User: A phenylalanine stands out among the glutamates and isoleucines at this site on a bacterial HPt domain-containing protein. How does the starting antibody Fv meet it?

Target: MSVETSTVESVLNLAEAMSNLDGDTELLQEIMEIFLETAEGQLAAIQSGIEAGDVKQVAVDAHGMKGGASNFCARNFVNCALKLELKAKEGNLDGAQELLDNMQEAFRELQEVATFINWDEVEKNWNN

Starting design: VH: QVQLQQSGPRLVRPSQTLSLTCAISGDSISSSIIYLNWIRQSPSRGLEWLGYTLSIGLAYNDYAVSVKSRITVNPDTSRNQFTLQLNSVTPEDTALYYCARTAKRSGLAYWGQGTLVTVSS VL: QSALTQPASVSGSPGQSITISCTGTSSGDIDEKHVSWYQQHPDKAPKVLLYYKGKRPSGVSSRFSGSKSGNTASLTISGLQAEDQADYHCSSYERRSQTVFGGGTKLTVL

Expert: Structures and outcomes here all come from a prediction model, with nothing measured in the lab. Numbering is sequential along each chain; antibody residues are marked heavy or light, and the rest are the target's. CDR-H2 lies against Phe35 and its helical neighbours Ile31 and Ile34, while CDR-H3 and the light chain face mostly acidic residues.

User: What does heavy Tyr35 to Asp do?

Expert: This CDR-H1 tyrosine rests on Leu27 and hydrogen bonds to Glu30. Predicted binding is about the same, so the start remains the running best. Aspartate makes no steady contact, but heavy Tyr52 now bonds to Glu30, which may compensate.

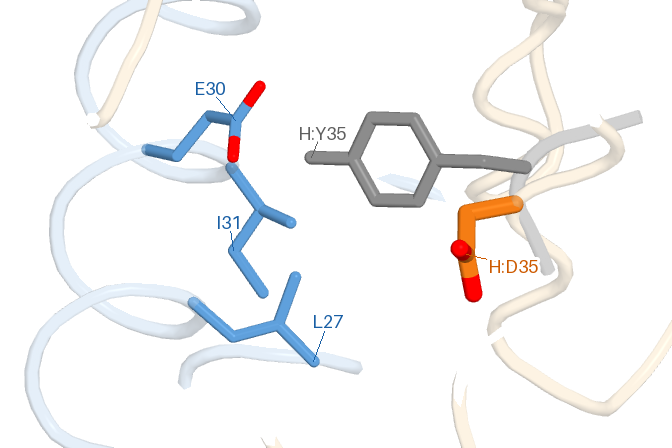
Heavy Tyr35 to Asp near Leu27, Glu30 and Ile31, with the old side chain gray, the new orange and target residues blue. Throughout, dashed lines are the polar contacts of just the one model drawn; only those that persist from model to model count as bonds in the text.

User: And that substitution together with heavy Arg105 to Ser?

Expert: Heavy Arg105, in CDR-H3, lies against Asp24 and bonds to it through its own backbone. The pair is predicted to bind worse. Serine only grazes Asp24, and heavy Lys104 loses its salt bridge to Asp22. Since the aspartate alone is neutral, serine is the likely cause.

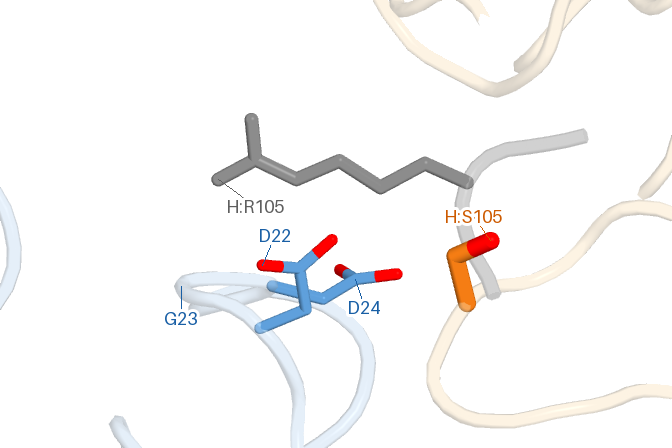
Heavy Arg105 to Ser beside Asp22, Gly23 and Asp24.

User: What about heavy Tyr60 to Leu?

Expert: This CDR-H2 ring sits against Ile34. The variant is far less likely to bind, by the model, which finds no reliable placement for it. Leucine may be a poor replacement for a broad, flat ring.

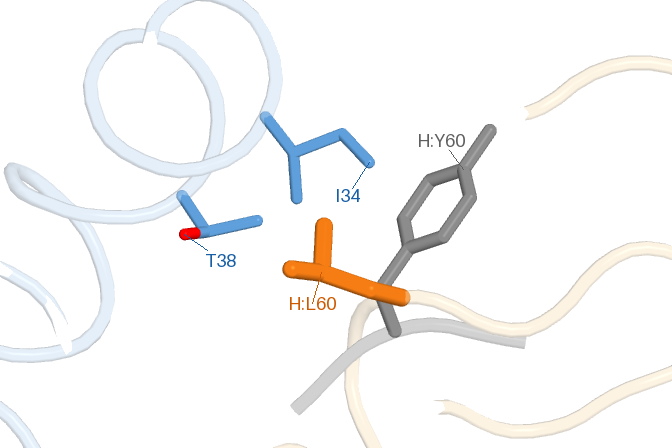
Heavy Tyr60 to Leu, laid onto the earlier pose, near Ile34 and Thr38.

User: Heavy Ile33 to Leu with light Arg95 to Trp?

Expert: Heavy Ile33, in CDR-H1, touches Ile31 and Asn71. Light Arg95, in CDR-L3, meets Gln29 and Glu30 and forms a salt bridge with Glu33. The modelled interaction gets far weaker, with no trustworthy pose. Losing a positive charge beside an acidic helix could explain it, but neither substitution is isolated.

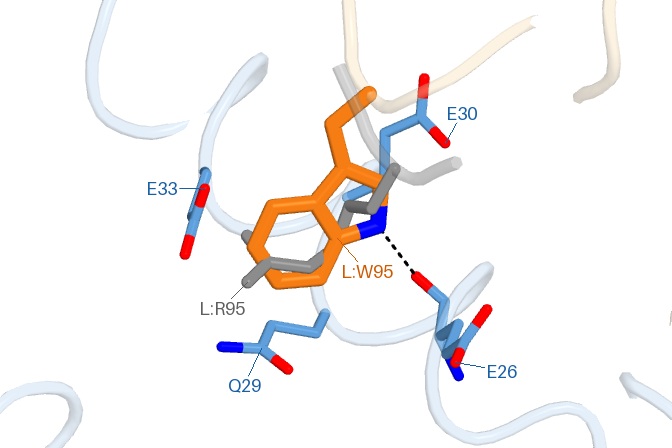
Light Arg95 to Trp among Glu26, Gln29, Glu30 and Glu33.

User: How does heavy Leu54 to Trp fare?

Expert: This CDR-H2 leucine just brushes Ile34. The trial is level by the score and is not kept. Tryptophan reaches Ile31 and Ile34, but CDR-H3 loses polar links to Asp22 and Asp24 and heavy Leu58 leaves Ile31, so gains and losses may cancel.

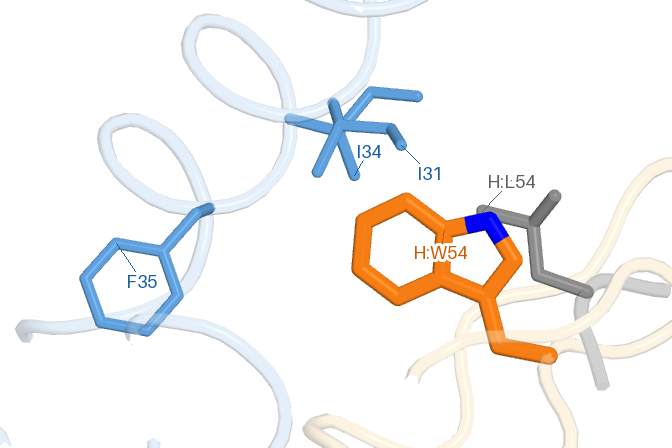
Heavy Leu54 to Trp near Ile31, Ile34 and Phe35.

User: What of heavy Ile33 to Val plus heavy Ala59 to Leu?

Expert: The isoleucine touches Ile31 and Asn71, while the CDR-H2 alanine has no lasting contact. This pair is predicted to bind better and becomes the running best. Valine nestles against Leu21, Leu27 and Ile31; the new leucine has no steady partner. Heavy Ile56 gains Ile31 and a backbone-to-backbone hydrogen bond with Gly68, and heavy Leu58 trades Ile31 and Ile34 for Gln42. CDR-H2 seems to settle differently, though either substitution could be responsible.

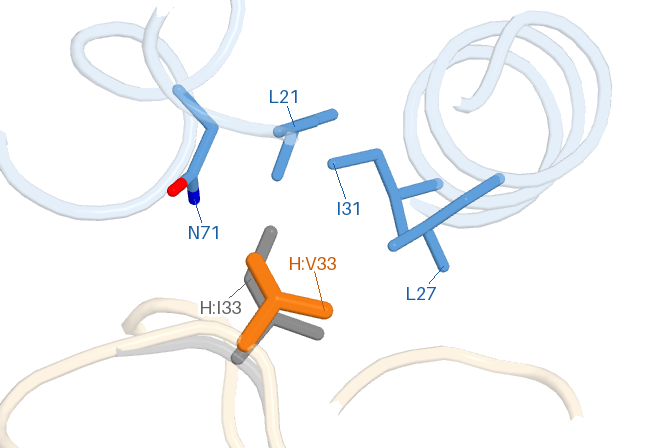
Heavy Ile33 to Val with Leu21, Leu27, Ile31 and Asn71.

User: From there, heavy Gly57 to Ile with light Arg96 to His?

Expert: The CDR-H2 glycine skims Gly64, Gly67 and Gly68. The CDR-L3 arginine lies along Glu30 and Ile34, bonds to Glu30 through its own backbone, and forms salt bridges with Glu33 and Glu37. The result is far inferior by the score. The pose shifts: isoleucine meets Ile34 and Phe35, histidine reaches Asp24 and Leu27, and the salt bridges and Gly68 bond disappear. Crowding, lost charge or both may be to blame.

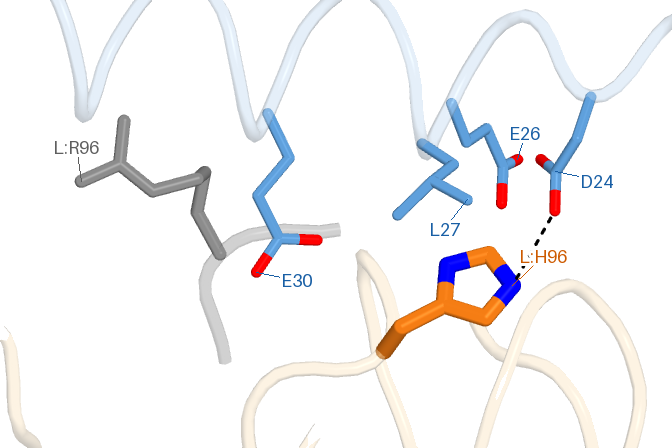
Light Arg96 to His near Asp24, Glu26, Leu27 and Glu30, with the old binder laid onto the new pose.

User: And light Arg96 to Glu alone?

Expert: This replaces the arginine paired with Glu33 and Glu37. Predicted binding is far worse, and no dependable pose emerges. A negative charge is probably repelled by those glutamates.

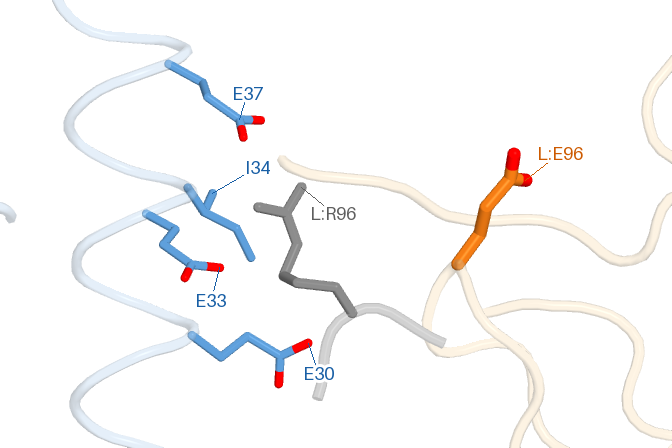
Light Arg96 to Glu, laid onto the earlier pose, beside Glu30, Glu33, Ile34 and Glu37.

User: Heavy Gly57 to Arg with light Arg96 to Gly?

Expert: Again the old residues face the target's glycine patch and acidic helix, respectively. By the model, this variant is far less likely to bind. Its placement is uncertain, so contacts offer no explanation, though added bulk and lost salt bridges are again plausible.

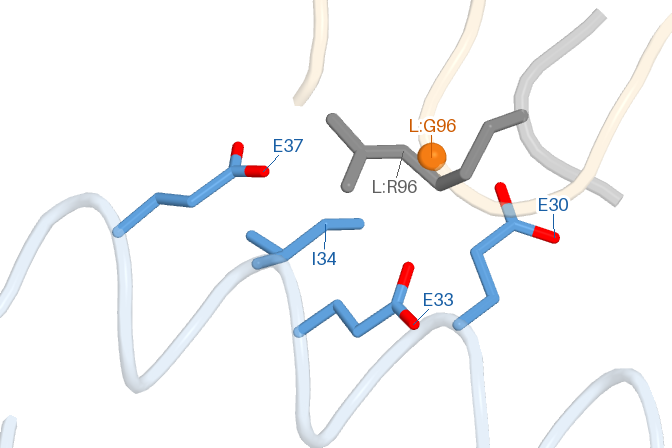
Light Arg96 to Gly with Glu30, Glu33, Ile34 and Glu37.

User: What happens with heavy Arg105 to Phe?

Expert: In the running best, this arginine touches Leu27 and forms a salt bridge with Glu30. The modelled interaction gets weaker. Phenylalanine only skirts Leu21, Asp24 and Leu27, and heavy Ile56 loses Ile31 and its Gly68 bond. These acidic surroundings seem to prefer a positive side chain.

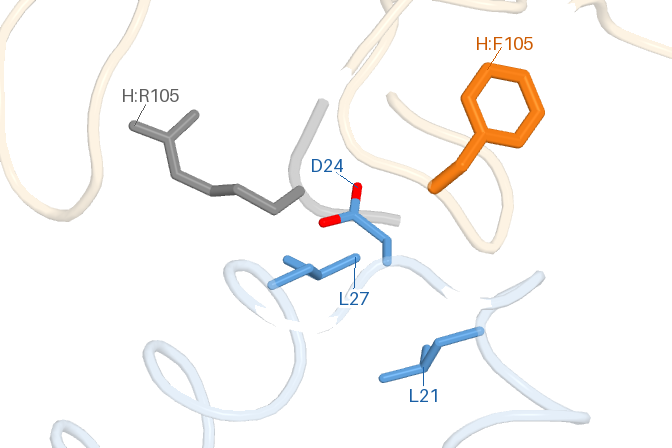
Heavy Arg105 to Phe near Leu21, Asp24 and Leu27, with the old binder laid onto the new pose.

User: And heavy Leu58 to Phe?

Expert: This CDR-H2 leucine contacts Phe35, Gln42, Gly64 and Met65. The variant is superior by the score and becomes the running best. The ring keeps all but Met65 and adds Ile34 and Gly68. Heavy Ile56 gains a bond to Asn71 and heavy Arg105 reaches Gly23 and Asp24, although light Arg96 loses its Glu33 bridge. A flat ring probably suits the surface that the target's glycines leave open beside Phe35.

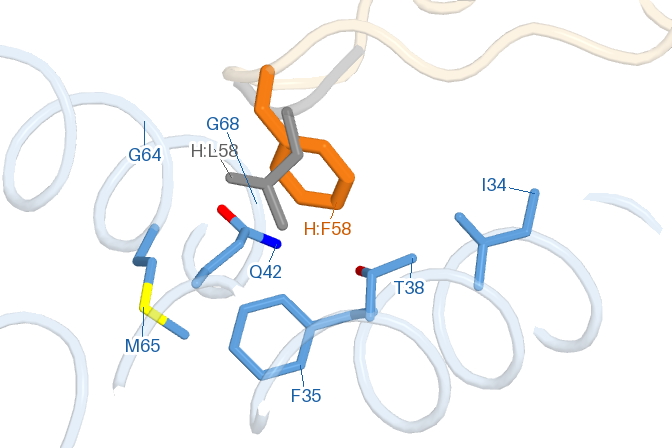
Heavy Leu58 to Phe among Ile34, Phe35, Gln42, Gly64, Met65 and Gly68.

User: What does light Gly54 to Asn do?

Expert: This CDR-L2 glycine has no steady contact. Predicted binding hardly moves, and the running best stands. Asparagine also finds no partner, which likely explains it; a new salt bridge from light Lys33 to Glu26 brings no evident benefit.

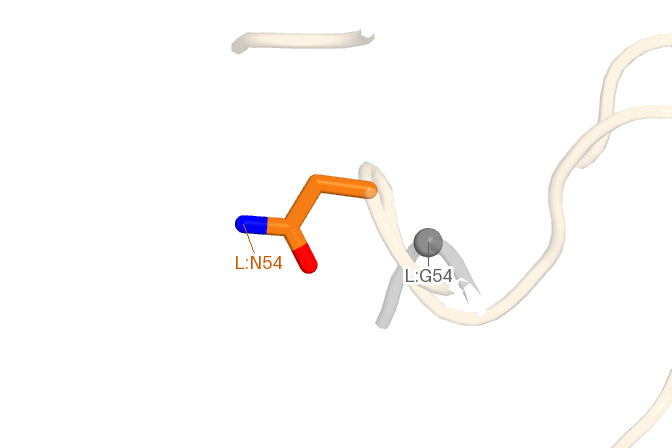
Light Gly54 to Asn, with no target residue close enough to draw.

User: Heavy Tyr35 to Phe?

Expert: The tyrosine still rests on Leu27 and bonds to Glu30. The two designs are about equal by the score, so tyrosine stays. Phenylalanine touches both residues without the hydrogen bond, suggesting that the hydroxyl is dispensable.

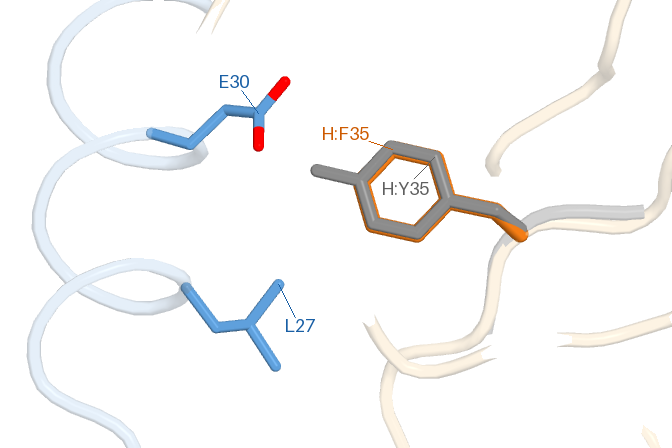
Heavy Tyr35 to Phe beside Leu27 and Glu30.

User: How about light His34 to Tyr?

Expert: This CDR-L1 histidine hydrogen bonds to Glu26. The modelled interaction is essentially unchanged, and histidine is retained. Tyrosine makes only glancing contact with Glu26, while heavy Arg105 gains a salt bridge to Asp24. The lost bond may be minor or offset.

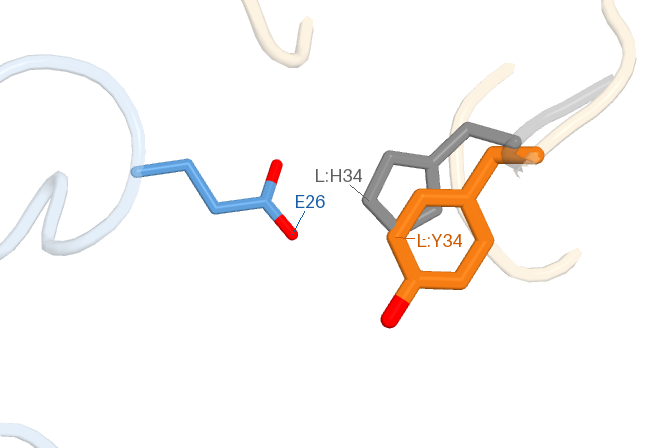
Light His34 to Tyr beside Glu26.

User: Heavy Ile56 to Phe with heavy Arg105 to Leu?

Expert: The CDR-H2 isoleucine covers Ile31 and Ile34, its backbone bonding to Gly68 and Asn71. The arginine touches Asp24 and bonds to the backbone of Gly23. The pair is predicted to bind worse. Phenylalanine adds contact with Phe35 and Gly68, but heavy Phe58 gives up Ile34, Gly64 and Gly68 for Thr38. Leucine keeps Asp24 and loses the Gly23 bond. The rings may compete for space, or the arginine may be missed.

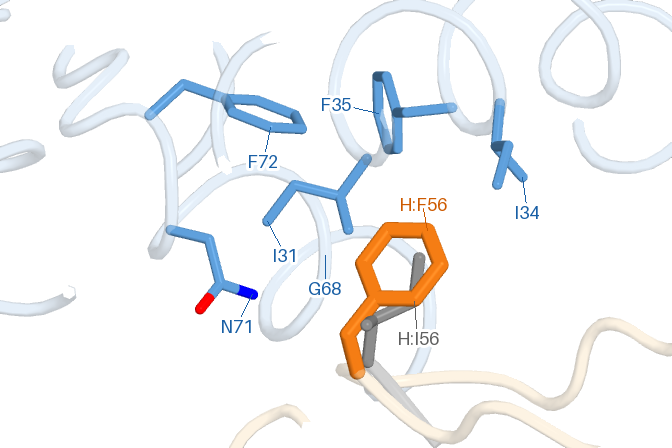
Heavy Ile56 to Phe among Ile31, Ile34, Phe35, Gly68, Asn71 and Phe72.

User: And heavy Tyr60 to Thr?

Expert: The tyrosine now leans on Ile34 and Thr38. Binding is less likely, by the model. Threonine scarcely reaches Ile34, and heavy Phe58 loses Ile34 and Gly68. As with leucine here, the large ring seems to be missed, perhaps also as a support for its neighbour.

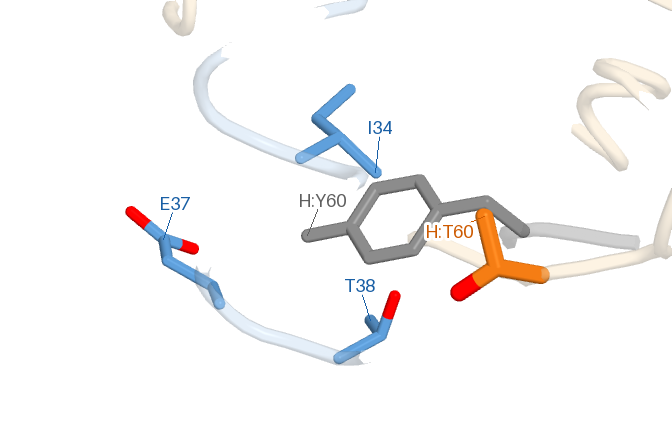
Heavy Tyr60 to Thr near Ile34, Glu37 and Thr38.

User: Which design is best overall?

Expert: The one combining heavy Ile33 to Val, heavy Ala59 to Leu and heavy Leu58 to Phe. It is predicted to bind far better than the start, with a confidently modelled interface.

Final design: VH: QVQLQQSGPRLVRPSQTLSLTCAISGDSISSSVIYLNWIRQSPSRGLEWLGYTLSIGFLYNDYAVSVKSRITVNPDTSRNQFTLQLNSVTPEDTALYYCARTAKRSGLAYWGQGTLVTVSS VL: QSALTQPASVSGSPGQSITISCTGTSSGDIDEKHVSWYQQHPDKAPKVLLYYKGKRPSGVSSRFSGSKSGNTASLTISGLQAEDQADYHCSSYERRSQTVFGGGTKLTVL

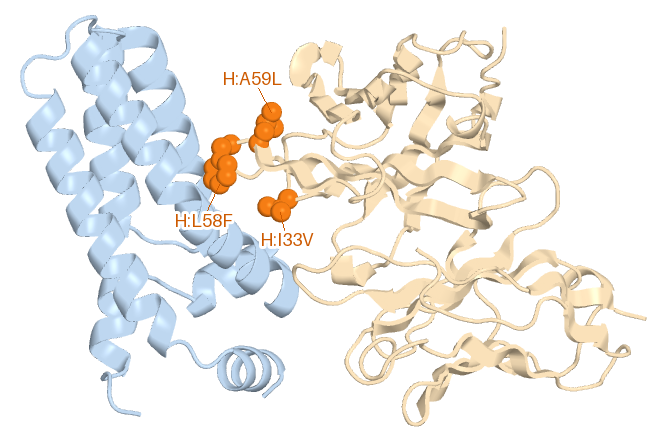
The final complex, target pale blue and binder pale orange, with side chains that differ from the start as orange spheres.

User: What does this target want from a binder?

Expert: The predictions favor a hydrophobic CDR-H2 over Ile31, Ile34, Phe35 and the glycine patch, with aromatic rings at heavy Phe58 and heavy Tyr60 and the backbone of heavy Ile56 bonded to Gly68 and Asn71. Small, nonpolar heavy Val33 fits by Leu21 and Leu27, though its benefit is seen only alongside heavy Leu59. Around this core they favor positive side chains: light Arg96 by Glu37 and heavy Arg105 by Asp24. Heavy Tyr35 and light His34 tolerate the substitutions tried.

They argue against shrinking heavy Tyr60, making light Arg96 acidic or removing the charge of heavy Arg105. Enlarging heavy Gly57 or heavy Ile56, or replacing light Arg95, also looks risky, though that evidence comes only from paired substitutions.